Designing a nanobody against integration host factor subunit alpha

The target is integration host factor subunit alpha from Caulobacter vibrioides.

Target sequence: MKGATLTRADLCEAVHEEVGLTRQDCAGLVERTLDLVAEALEQGETVKLSGFGVFQVRAKRARMGRNPKTGEPAEIEPRRVIGFRASQVMKARIDRALGG

Starting nanobody, numbered sequentially along its chain: QVQLVESGGGLVQAGGSLRLSCAASGRIYSILRMAWFRQAPGKEREFVAAVLIGGSTNYADSVKGRFTISRDNAKNTVFLQMNSLKPEDTAVYYCAALIVVREGGTRIFSKYWGQGTQVTVSS

Predicted complex (target, then binder):
């Protein structure tokens, strides 16, 4: 199937169909929800969506690499990544759907 | 922790009016959506009305023009003004909300439900 990726537009359409909001109000609700999640992550805070999962910002540890110009060992600067961890409810749903 | 408490239900004659209230209490960081649902005996729970954080409102077709939802952000309270009531409006009315709670360095998004308030419309 083409387009196996769920998009923001797909979410807005699903919300529109389920709750009867106009497509514009659905798009606004989805956008504001995502903005609130982003705002929390920008501040270094964790976001938990109950029954779904947890988003968190983590620093990757510094590690040793090699200076490409000199070939000498050099420390690679730490960077930030965003992690996601599914809730137990979500894991159970996936297990049931995919046969475990 | 967070609780939703409905009030204002009761018995009213057809054509009458009632005003329902739902107060959210506890440590609340933000309320994204407050809504009313209703459930008549033997039927599935159905959507009635909602108000979003930005103030937009939405209504089920069966109540448009008769019901008005409004929100007092200072009191974390939502109201449902029900006018021109009909016997088919008889149901238990439930308040629901999508609420953000902040605990330490975590923002927690959850749905909450009240226990419901009975509305009975006699002919």

Every structure and every verdict on binding here comes from computation, not from experiment.

1. Problem: In the starting nanobody, the first reference, L32 in CDR1 rests against target L36, and T106 in CDR3 against target T46. How does L32→T/T106→V fare? Solution: It scores far below the reference and is dropped. No reliable binding pose emerges. A smaller, polar residue at 32 may cover the target leucine poorly, but either mutation could be responsible.

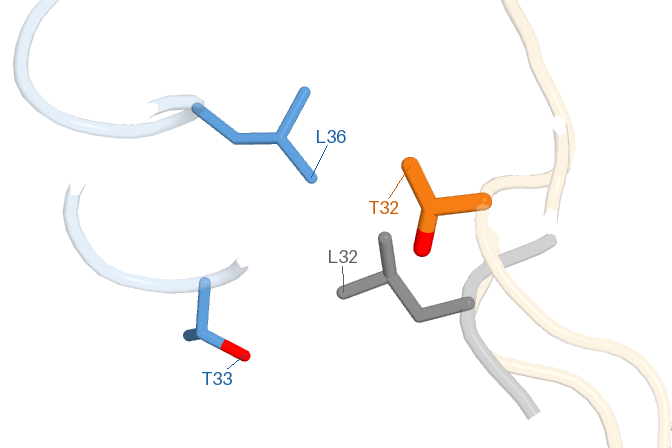
L32→T near target T33 and L36, with the old side chain gray, the new one orange and target residues blue. Only one of the repeated predictions is pictured each time, with dashes for its possible hydrogen bonds; the description keeps to bonds found in a majority of the models.

2. Problem: Binder I53 in CDR2 only grazes target R32, and L98 in CDR3 has no lasting contact. What does I53→E/L98→D do? Solution: The pair is predicted to improve binding and becomes the reference. E53 forms a salt bridge with target R32, while D98 still has no steady partner. Binder S56 gains a hydrogen bond to target D25, and binder R107 trades one with target Q43 for one with the L36 backbone. The new charge pairing is the likeliest cause, though it is not tested alone.

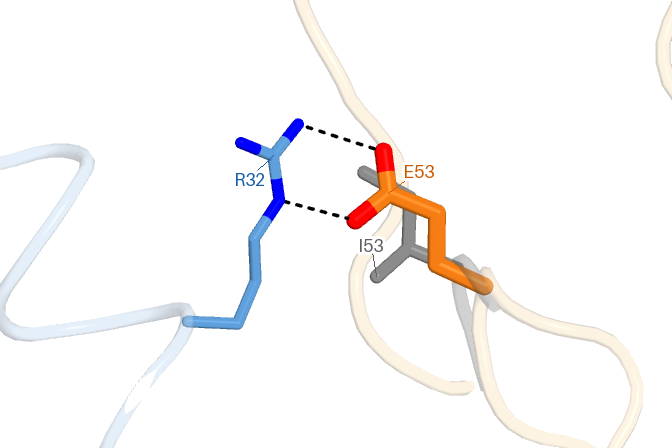
I53→E beside target R32.

3. Problem: Binder F109 in CDR3 nestles among target T33, L36, V37, V47 and L49, while its backbone hydrogen-bonds to target K48 and S50. What follows from F109→I? Solution: The mutation is predicted to be severely damaging, and F109 stays. The nanobody can no longer be placed with confidence. Isoleucine is also hydrophobic, so this pocket probably needs the reach and shape of the ring.

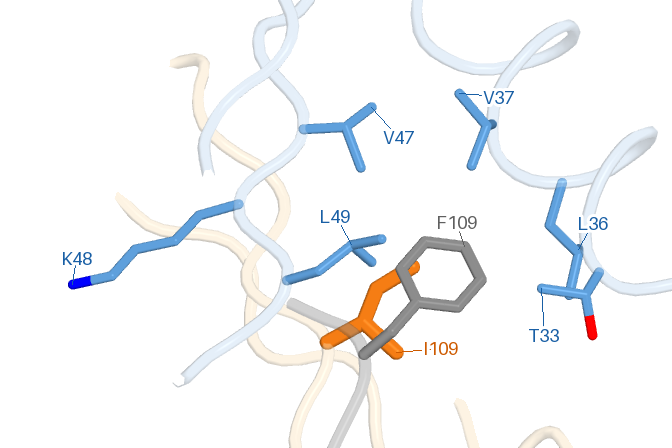
F109→I among target T33, L36, V37, V47 and L49.

4. Problem: Binder Y29 in CDR1 brushes target L36 and E39. R107 in CDR3 forms salt bridges with target E39 and E45, lies against A40 and bonds to the backbone of L36, T46 and K48. How does Y29→N/R107→F compare? Solution: It scores far below the reference, which stands. The pose is too uncertain to read contacts from. Losing the tyrosine ring, the arginine charge or both could be the cause.

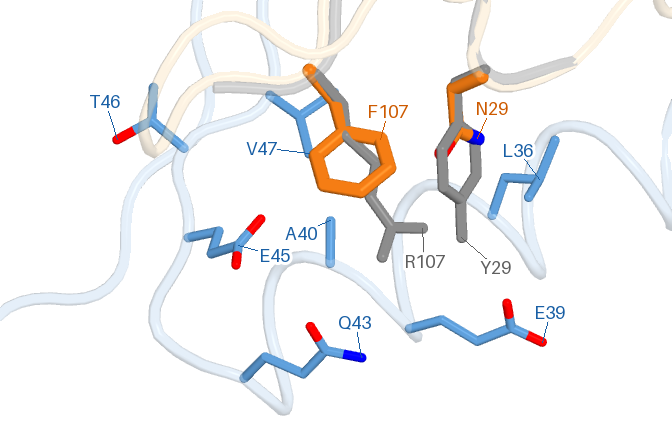
Y29→N/R107→F near target L36, E39, A40 and E45.

5. Problem: Binder R33 in CDR1 makes only glancing contact with target V19. What is the effect of R33→Y? Solution: It is computed to be favorable and is carried forward. Y33 settles against target L29, binder L32 now reaches target R32, and binder R107 returns its hydrogen bond from target L36 to Q43. An aromatic ring probably suits this nonpolar helix surface better than a positive charge does.

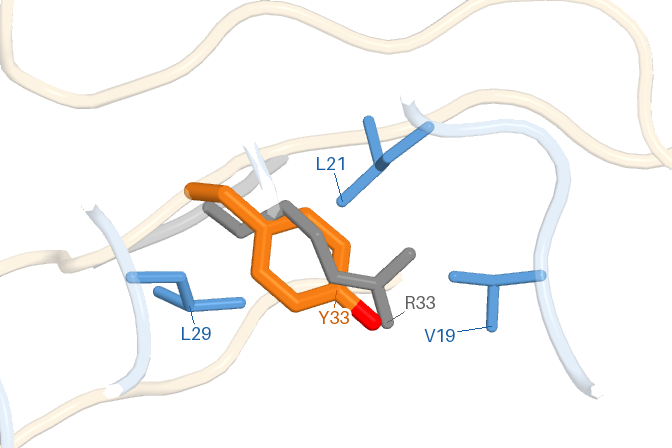
R33→Y near target V19, L21 and L29.

6. Problem: Binder Y33 leans on target L29, and N58 in CDR2 on target L21. What happens with Y33→S/N58→Y? Solution: The pair is predicted to impair binding greatly and is discarded. The model yields no dependable pose. Serine may leave target L29 uncovered, or tyrosine may crowd position 58, and the two effects cannot be separated.

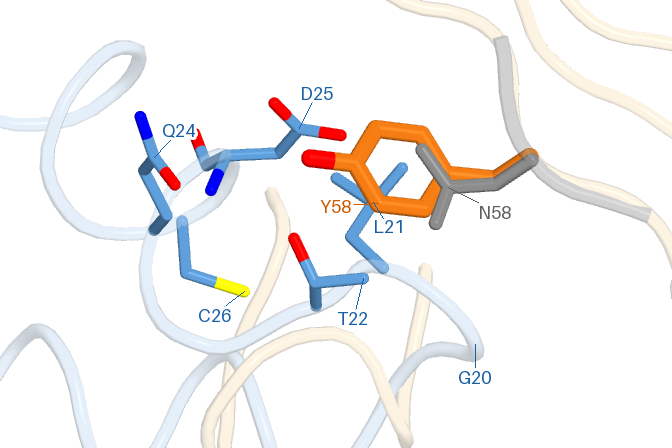
N58→Y, overlaid on the reference pose, near target G20, L21 and D25.

7. Problem: Neither D98 nor V101, both in the binder's CDR3, touches the target consistently. Where does D98→R/V101→L land? Solution: It scores level with the reference and is not adopted. Neither new side chain finds a steady partner, although binder L32 gains contact with target L29 and binder S110 loses its hydrogen bond to target S50. Charge at 98 seems to matter little, which supports E53 as the useful mutation in design 2.

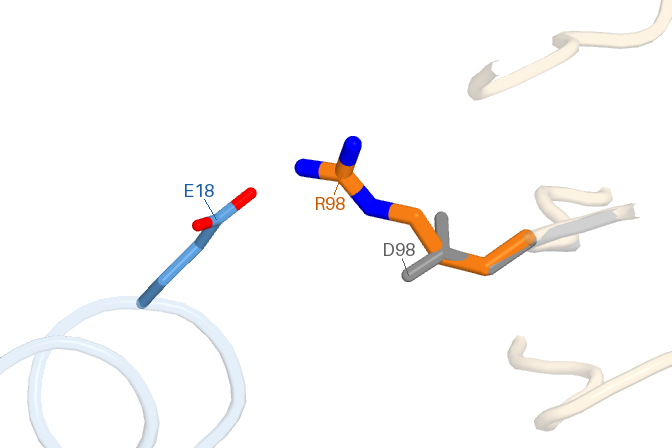
D98→R with target E18.

8. Problem: Binder F109 fills the pocket lined by target T33, L36, V37, V47 and L49. What does adding a hydroxyl through F109→Y do? Solution: It is predicted to diminish binding, so phenylalanine remains. Y109 hydrogen-bonds to the backbone of target L36 and V37 but loses T33, and binder L32 parts from target R32. The new bonds probably fail to repay the cost of burying a polar group.

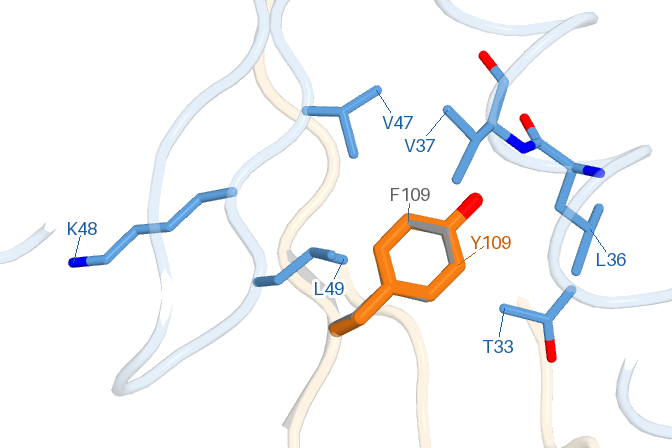
F109→Y among target T33, L36, V37, V47 and L49.

9. Problem: Binder Y33 sits against target L29. How does the larger ring of Y33→W fare? Solution: It is predicted to be tolerated, without a gain, and Y33 is kept. W33 covers the same leucine, while binder L32 loses touch with target R32. Either aromatic ring appears sufficient for this surface.

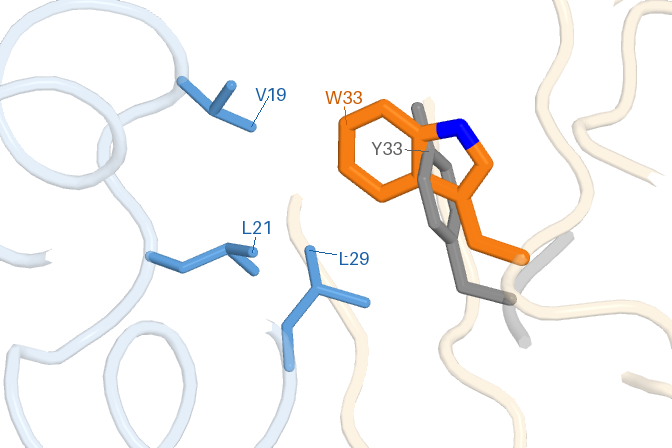
Y33→W near target V19, L21 and L29.

10. Problem: In the binder's CDR2, L52 lies against target D25 and S56 hydrogen-bonds to it. What comes of L52→W/S56→L? Solution: The design scores about the same as the reference and is set aside. Both new residues contact target L21 and L29, and L56 touches D25 without the hydrogen bond. Binder L32, Y33 and F109 lose contact with target R32, L29 and T33, respectively. The added bulk seems to exchange one set of contacts for another.

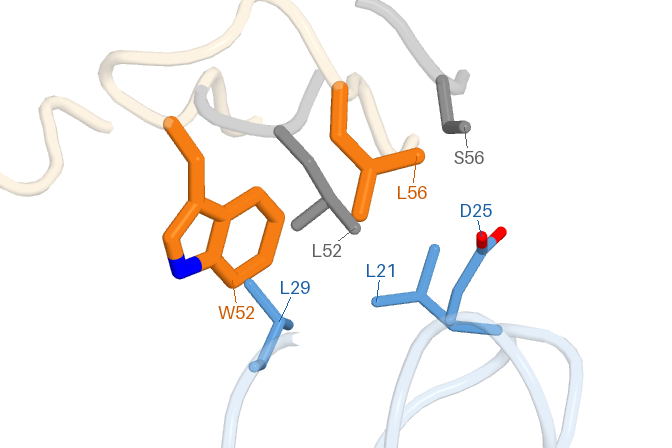
L52→W/S56→L beside target L21, D25 and L29.

11. Problem: Binder G105 in CDR3 pairs its backbone with that of target T46, on a strand. What does G105→N change? Solution: The mutation is computed to be neutral, and glycine stays. N105 preserves the pairing, hydrogen-bonds to the backbone of target G44 and rests on E45. These polar contacts may do little more than replace interactions with water.

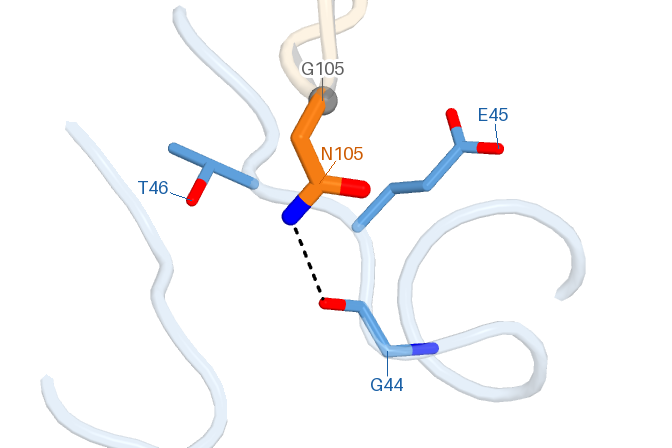
G105→N beside target G44, E45 and T46.

12. Problem: Binder S30 in CDR1 skims target R32 and L36, and binder N58 lies on target L21. How does S30→V/N58→G compare? Solution: It is predicted to boost binding and becomes the reference. V30 packs against target L36, while G58 scarcely meets G20 and L21. Binder L52 gains target L29, and binder R107 shifts its hydrogen bond from target Q43 to the L36 backbone. Better nonpolar cover of the helix, more room at 58 or both may explain the gain.

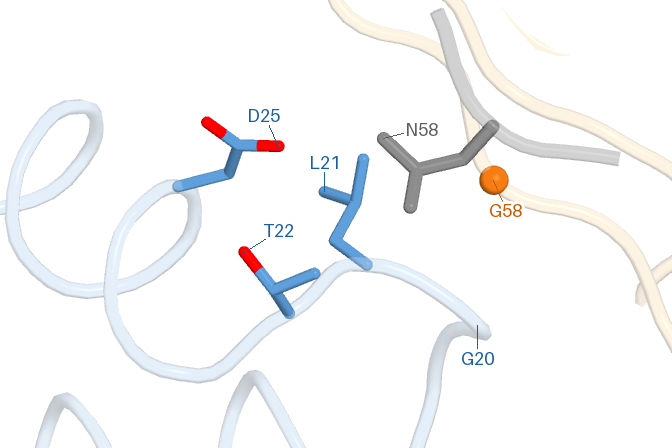
N58→G near target G20, L21, T22 and D25.

13. Problem: Binder G58 hardly contacts the target loop at G20 and L21, and binder F109 occupies its nonpolar pocket. What results from G58→K/F109→Y? Solution: The pair is computed to be highly unfavorable and is dropped. K58 presses on the loop, and Y109 again bonds to the backbone of target L36 and V37. Binder Y33 moves from target L29 to V19 and L21, and binder R107 loses its bonds to target E39 and L36. F109→Y alone costs less in design 8, so lysine may add harm, though the reference differs.

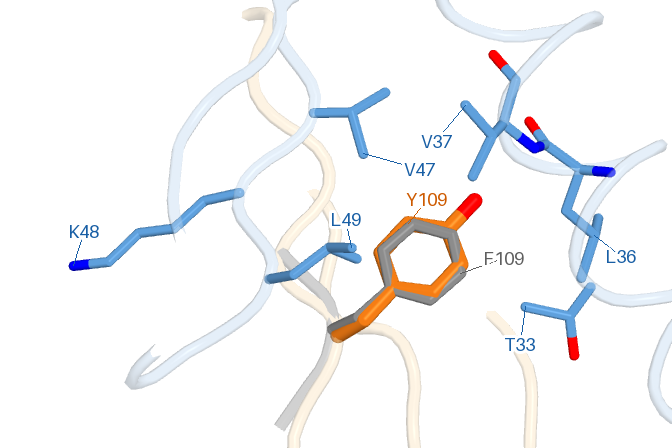
F109→Y with target T33, L36, V37, V47 and L49.

14. Problem: The ring of binder F109 spans from target helix residues T33, L36 and V37 to strand residues V47 and L49. What about F109→V? Solution: It scores below the reference, which is retained. V109 keeps the backbone bonds to target K48 and S50 but packs only against L49, and binder L32 loses target R32. Valine seems too short to reach the helix. The contacts do not explain why isoleucine, on an earlier reference, costs more.

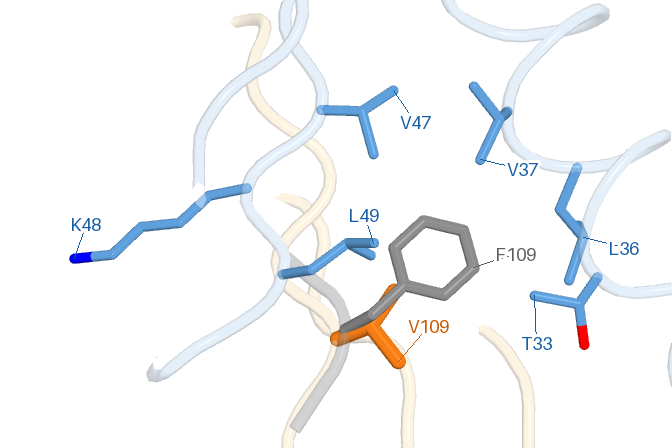
F109→V among target T33, L36, V37, V47 and L49.

15. Problem: Binder R107 pairs its charge with target E39 and E45 and its backbone with T46 and K48. What does R107→F do alone? Solution: It is predicted to be tolerated, with the reference unchanged. F107 lies against target E39, A40 and E45 and keeps the backbone pairing, while binder Y29 gains a hydrogen bond to E39. The salt bridges appear replaceable, which points to Y29→N, or the combination, in design 4, although the backgrounds differ.

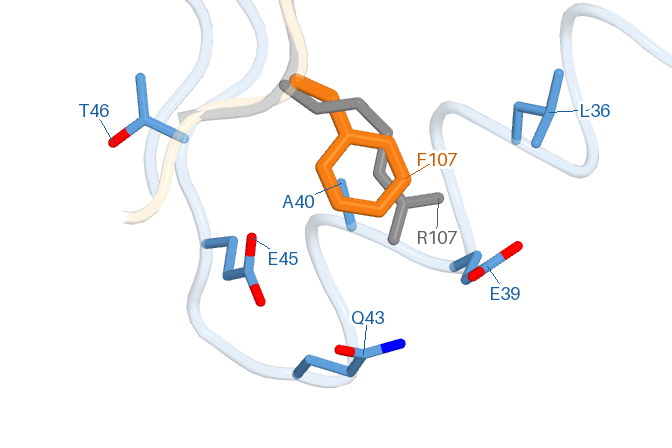
R107→F near target E39, A40, E45 and T46.

16. Problem: Binder S56 hydrogen-bonds to target D25, and binder R107 bridges target E39 and E45. How does S56→G/R107→L fare? Solution: It scores on a par with the reference and is not kept. G56 only grazes target L21 and D25, and binder L32 loses target R32. L107 contacts target L36 and A40 with its backbone pairing intact. Nonpolar packing may offset the lost salt bridges, and the serine's bond looks dispensable.

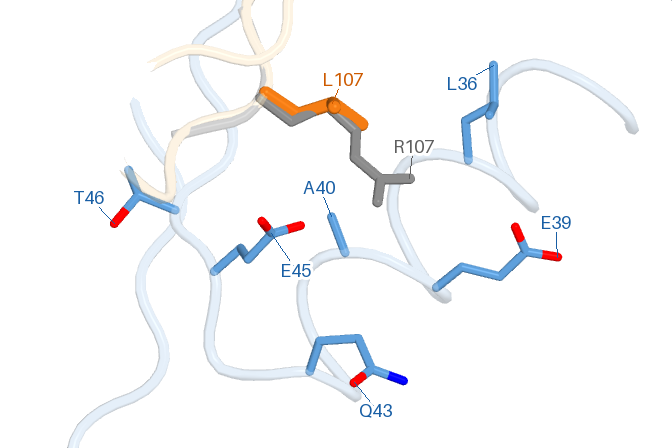
R107→L near target L36, E39, A40 and E45.

17. Problem: Binder L32 covers target L29, R32 and L36, and binder Y33 also meets L29. What is the effect of L32→W/Y33→A? Solution: It is predicted to diminish binding sharply and is discarded. W32 retains only target L36, and A33 has no stable contact. Binder V30 and R107 lose their contacts with target L36, and binder S56 its bond to D25. Tryptophan may fit the helix poorly, alanine may leave a gap, or both.

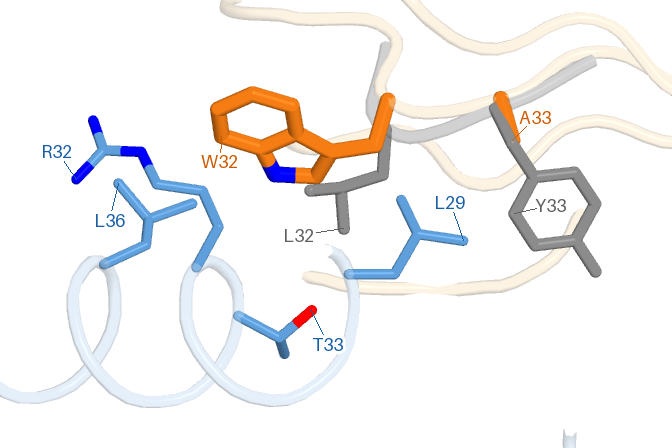
L32→W/Y33→A beside target L29, R32, T33 and L36.

18. Problem: The long side chain of binder R107 lies over target A40 and reaches E39 and E45. What happens with R107→T? Solution: Predicted binding is essentially unchanged, and arginine stays. T107 touches target A40, hydrogen-bonds to E45 and still pairs with T46 and K48. With such different side chains tolerated, the backbone probably matters most here.

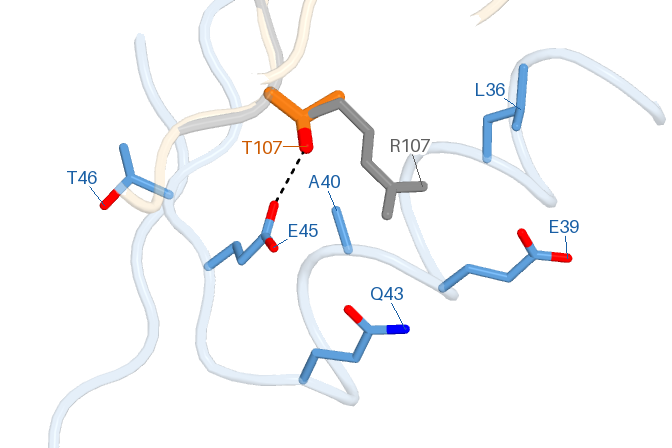
R107→T near target E39, A40, E45 and T46.

19. Problem: Binder E53 forms a salt bridge with target R32, and binder G58 sits lightly by target G20 and L21. How does E53→D/G58→R compare? Solution: The pair is predicted to impair binding and is not adopted. D53 keeps the bridge, and R58 contacts target L21 and forms its own bridge with D25. Binder Y33 gains target L21, but binder L52 loses L29, and binder S56 and R107 lose hydrogen bonds to target D25 and L36. Arginine may displace its neighbors, though the shorter acid could also contribute.

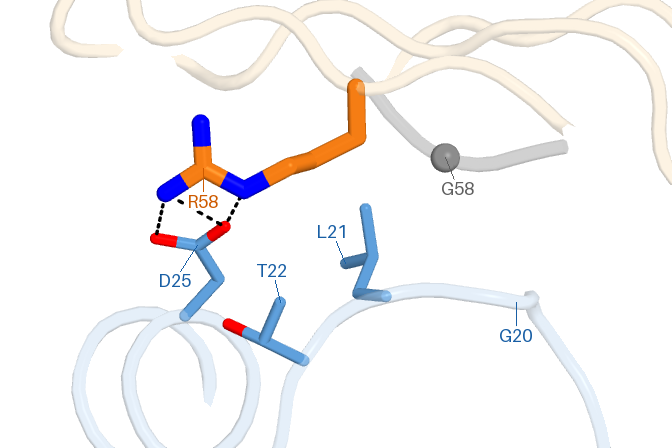
G58→R near target G20, L21, T22 and D25.

The best overall is design 12, which carries S30→V/R33→Y/I53→E/N58→G/L98→D. It scores far above the starting nanobody, and its interface is predicted with confidence.

Final sequence: QVQLVESGGGLVQAGGSLRLSCAASGRIYVILYMAWFRQAPGKEREFVAAVLEGGSTGYADSVKGRFTISRDNAKNTVFLQMNSLKPEDTAVYYCAADIVVREGGTRIFSKYWGQGTQVTVSS

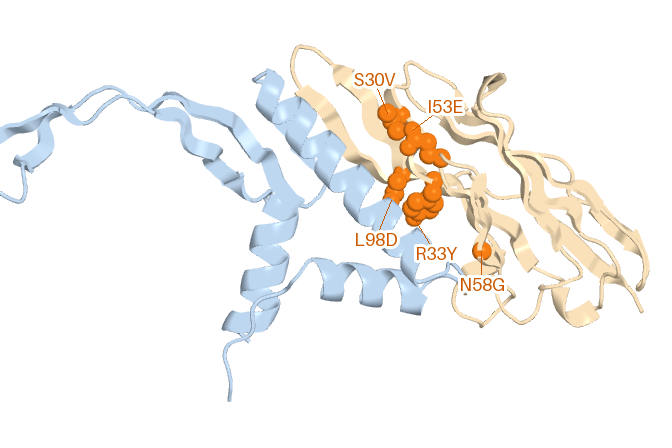
The final complex, with the target pale blue, the binder pale orange and side chains that differ from the start as orange spheres.

The predictions favor a binder whose CDR3 runs along the target strand, with the backbone at 105, 107 and 109 bonded to target T46, K48 and S50. Phenylalanine is the preferred anchor at 109, where smaller aliphatic residues and tyrosine all score lower. Position 107 accepts charged, aromatic, aliphatic or small polar side chains, each preserving the backbone pairing.

Along the target helix at L29 and L36, the predictions favor nonpolar cover, with an aromatic ring at binder position 33, leucine at 32 and valine at 30. They also favor glutamate at 53 opposite target R32, and glycine at 58 beside the target loop. Of these, only position 33 is tested by single mutations, so the rest are less certain.

The paired mutations suggest avoiding a small residue at 33, a bulky one at 58, and replacement of binder Y29 or L32. Extra bulk at 52, 56 or 105 brings no predicted gain, and new hydrogen bonds or salt bridges are no guarantee of one, especially when they come at the expense of nonpolar packing.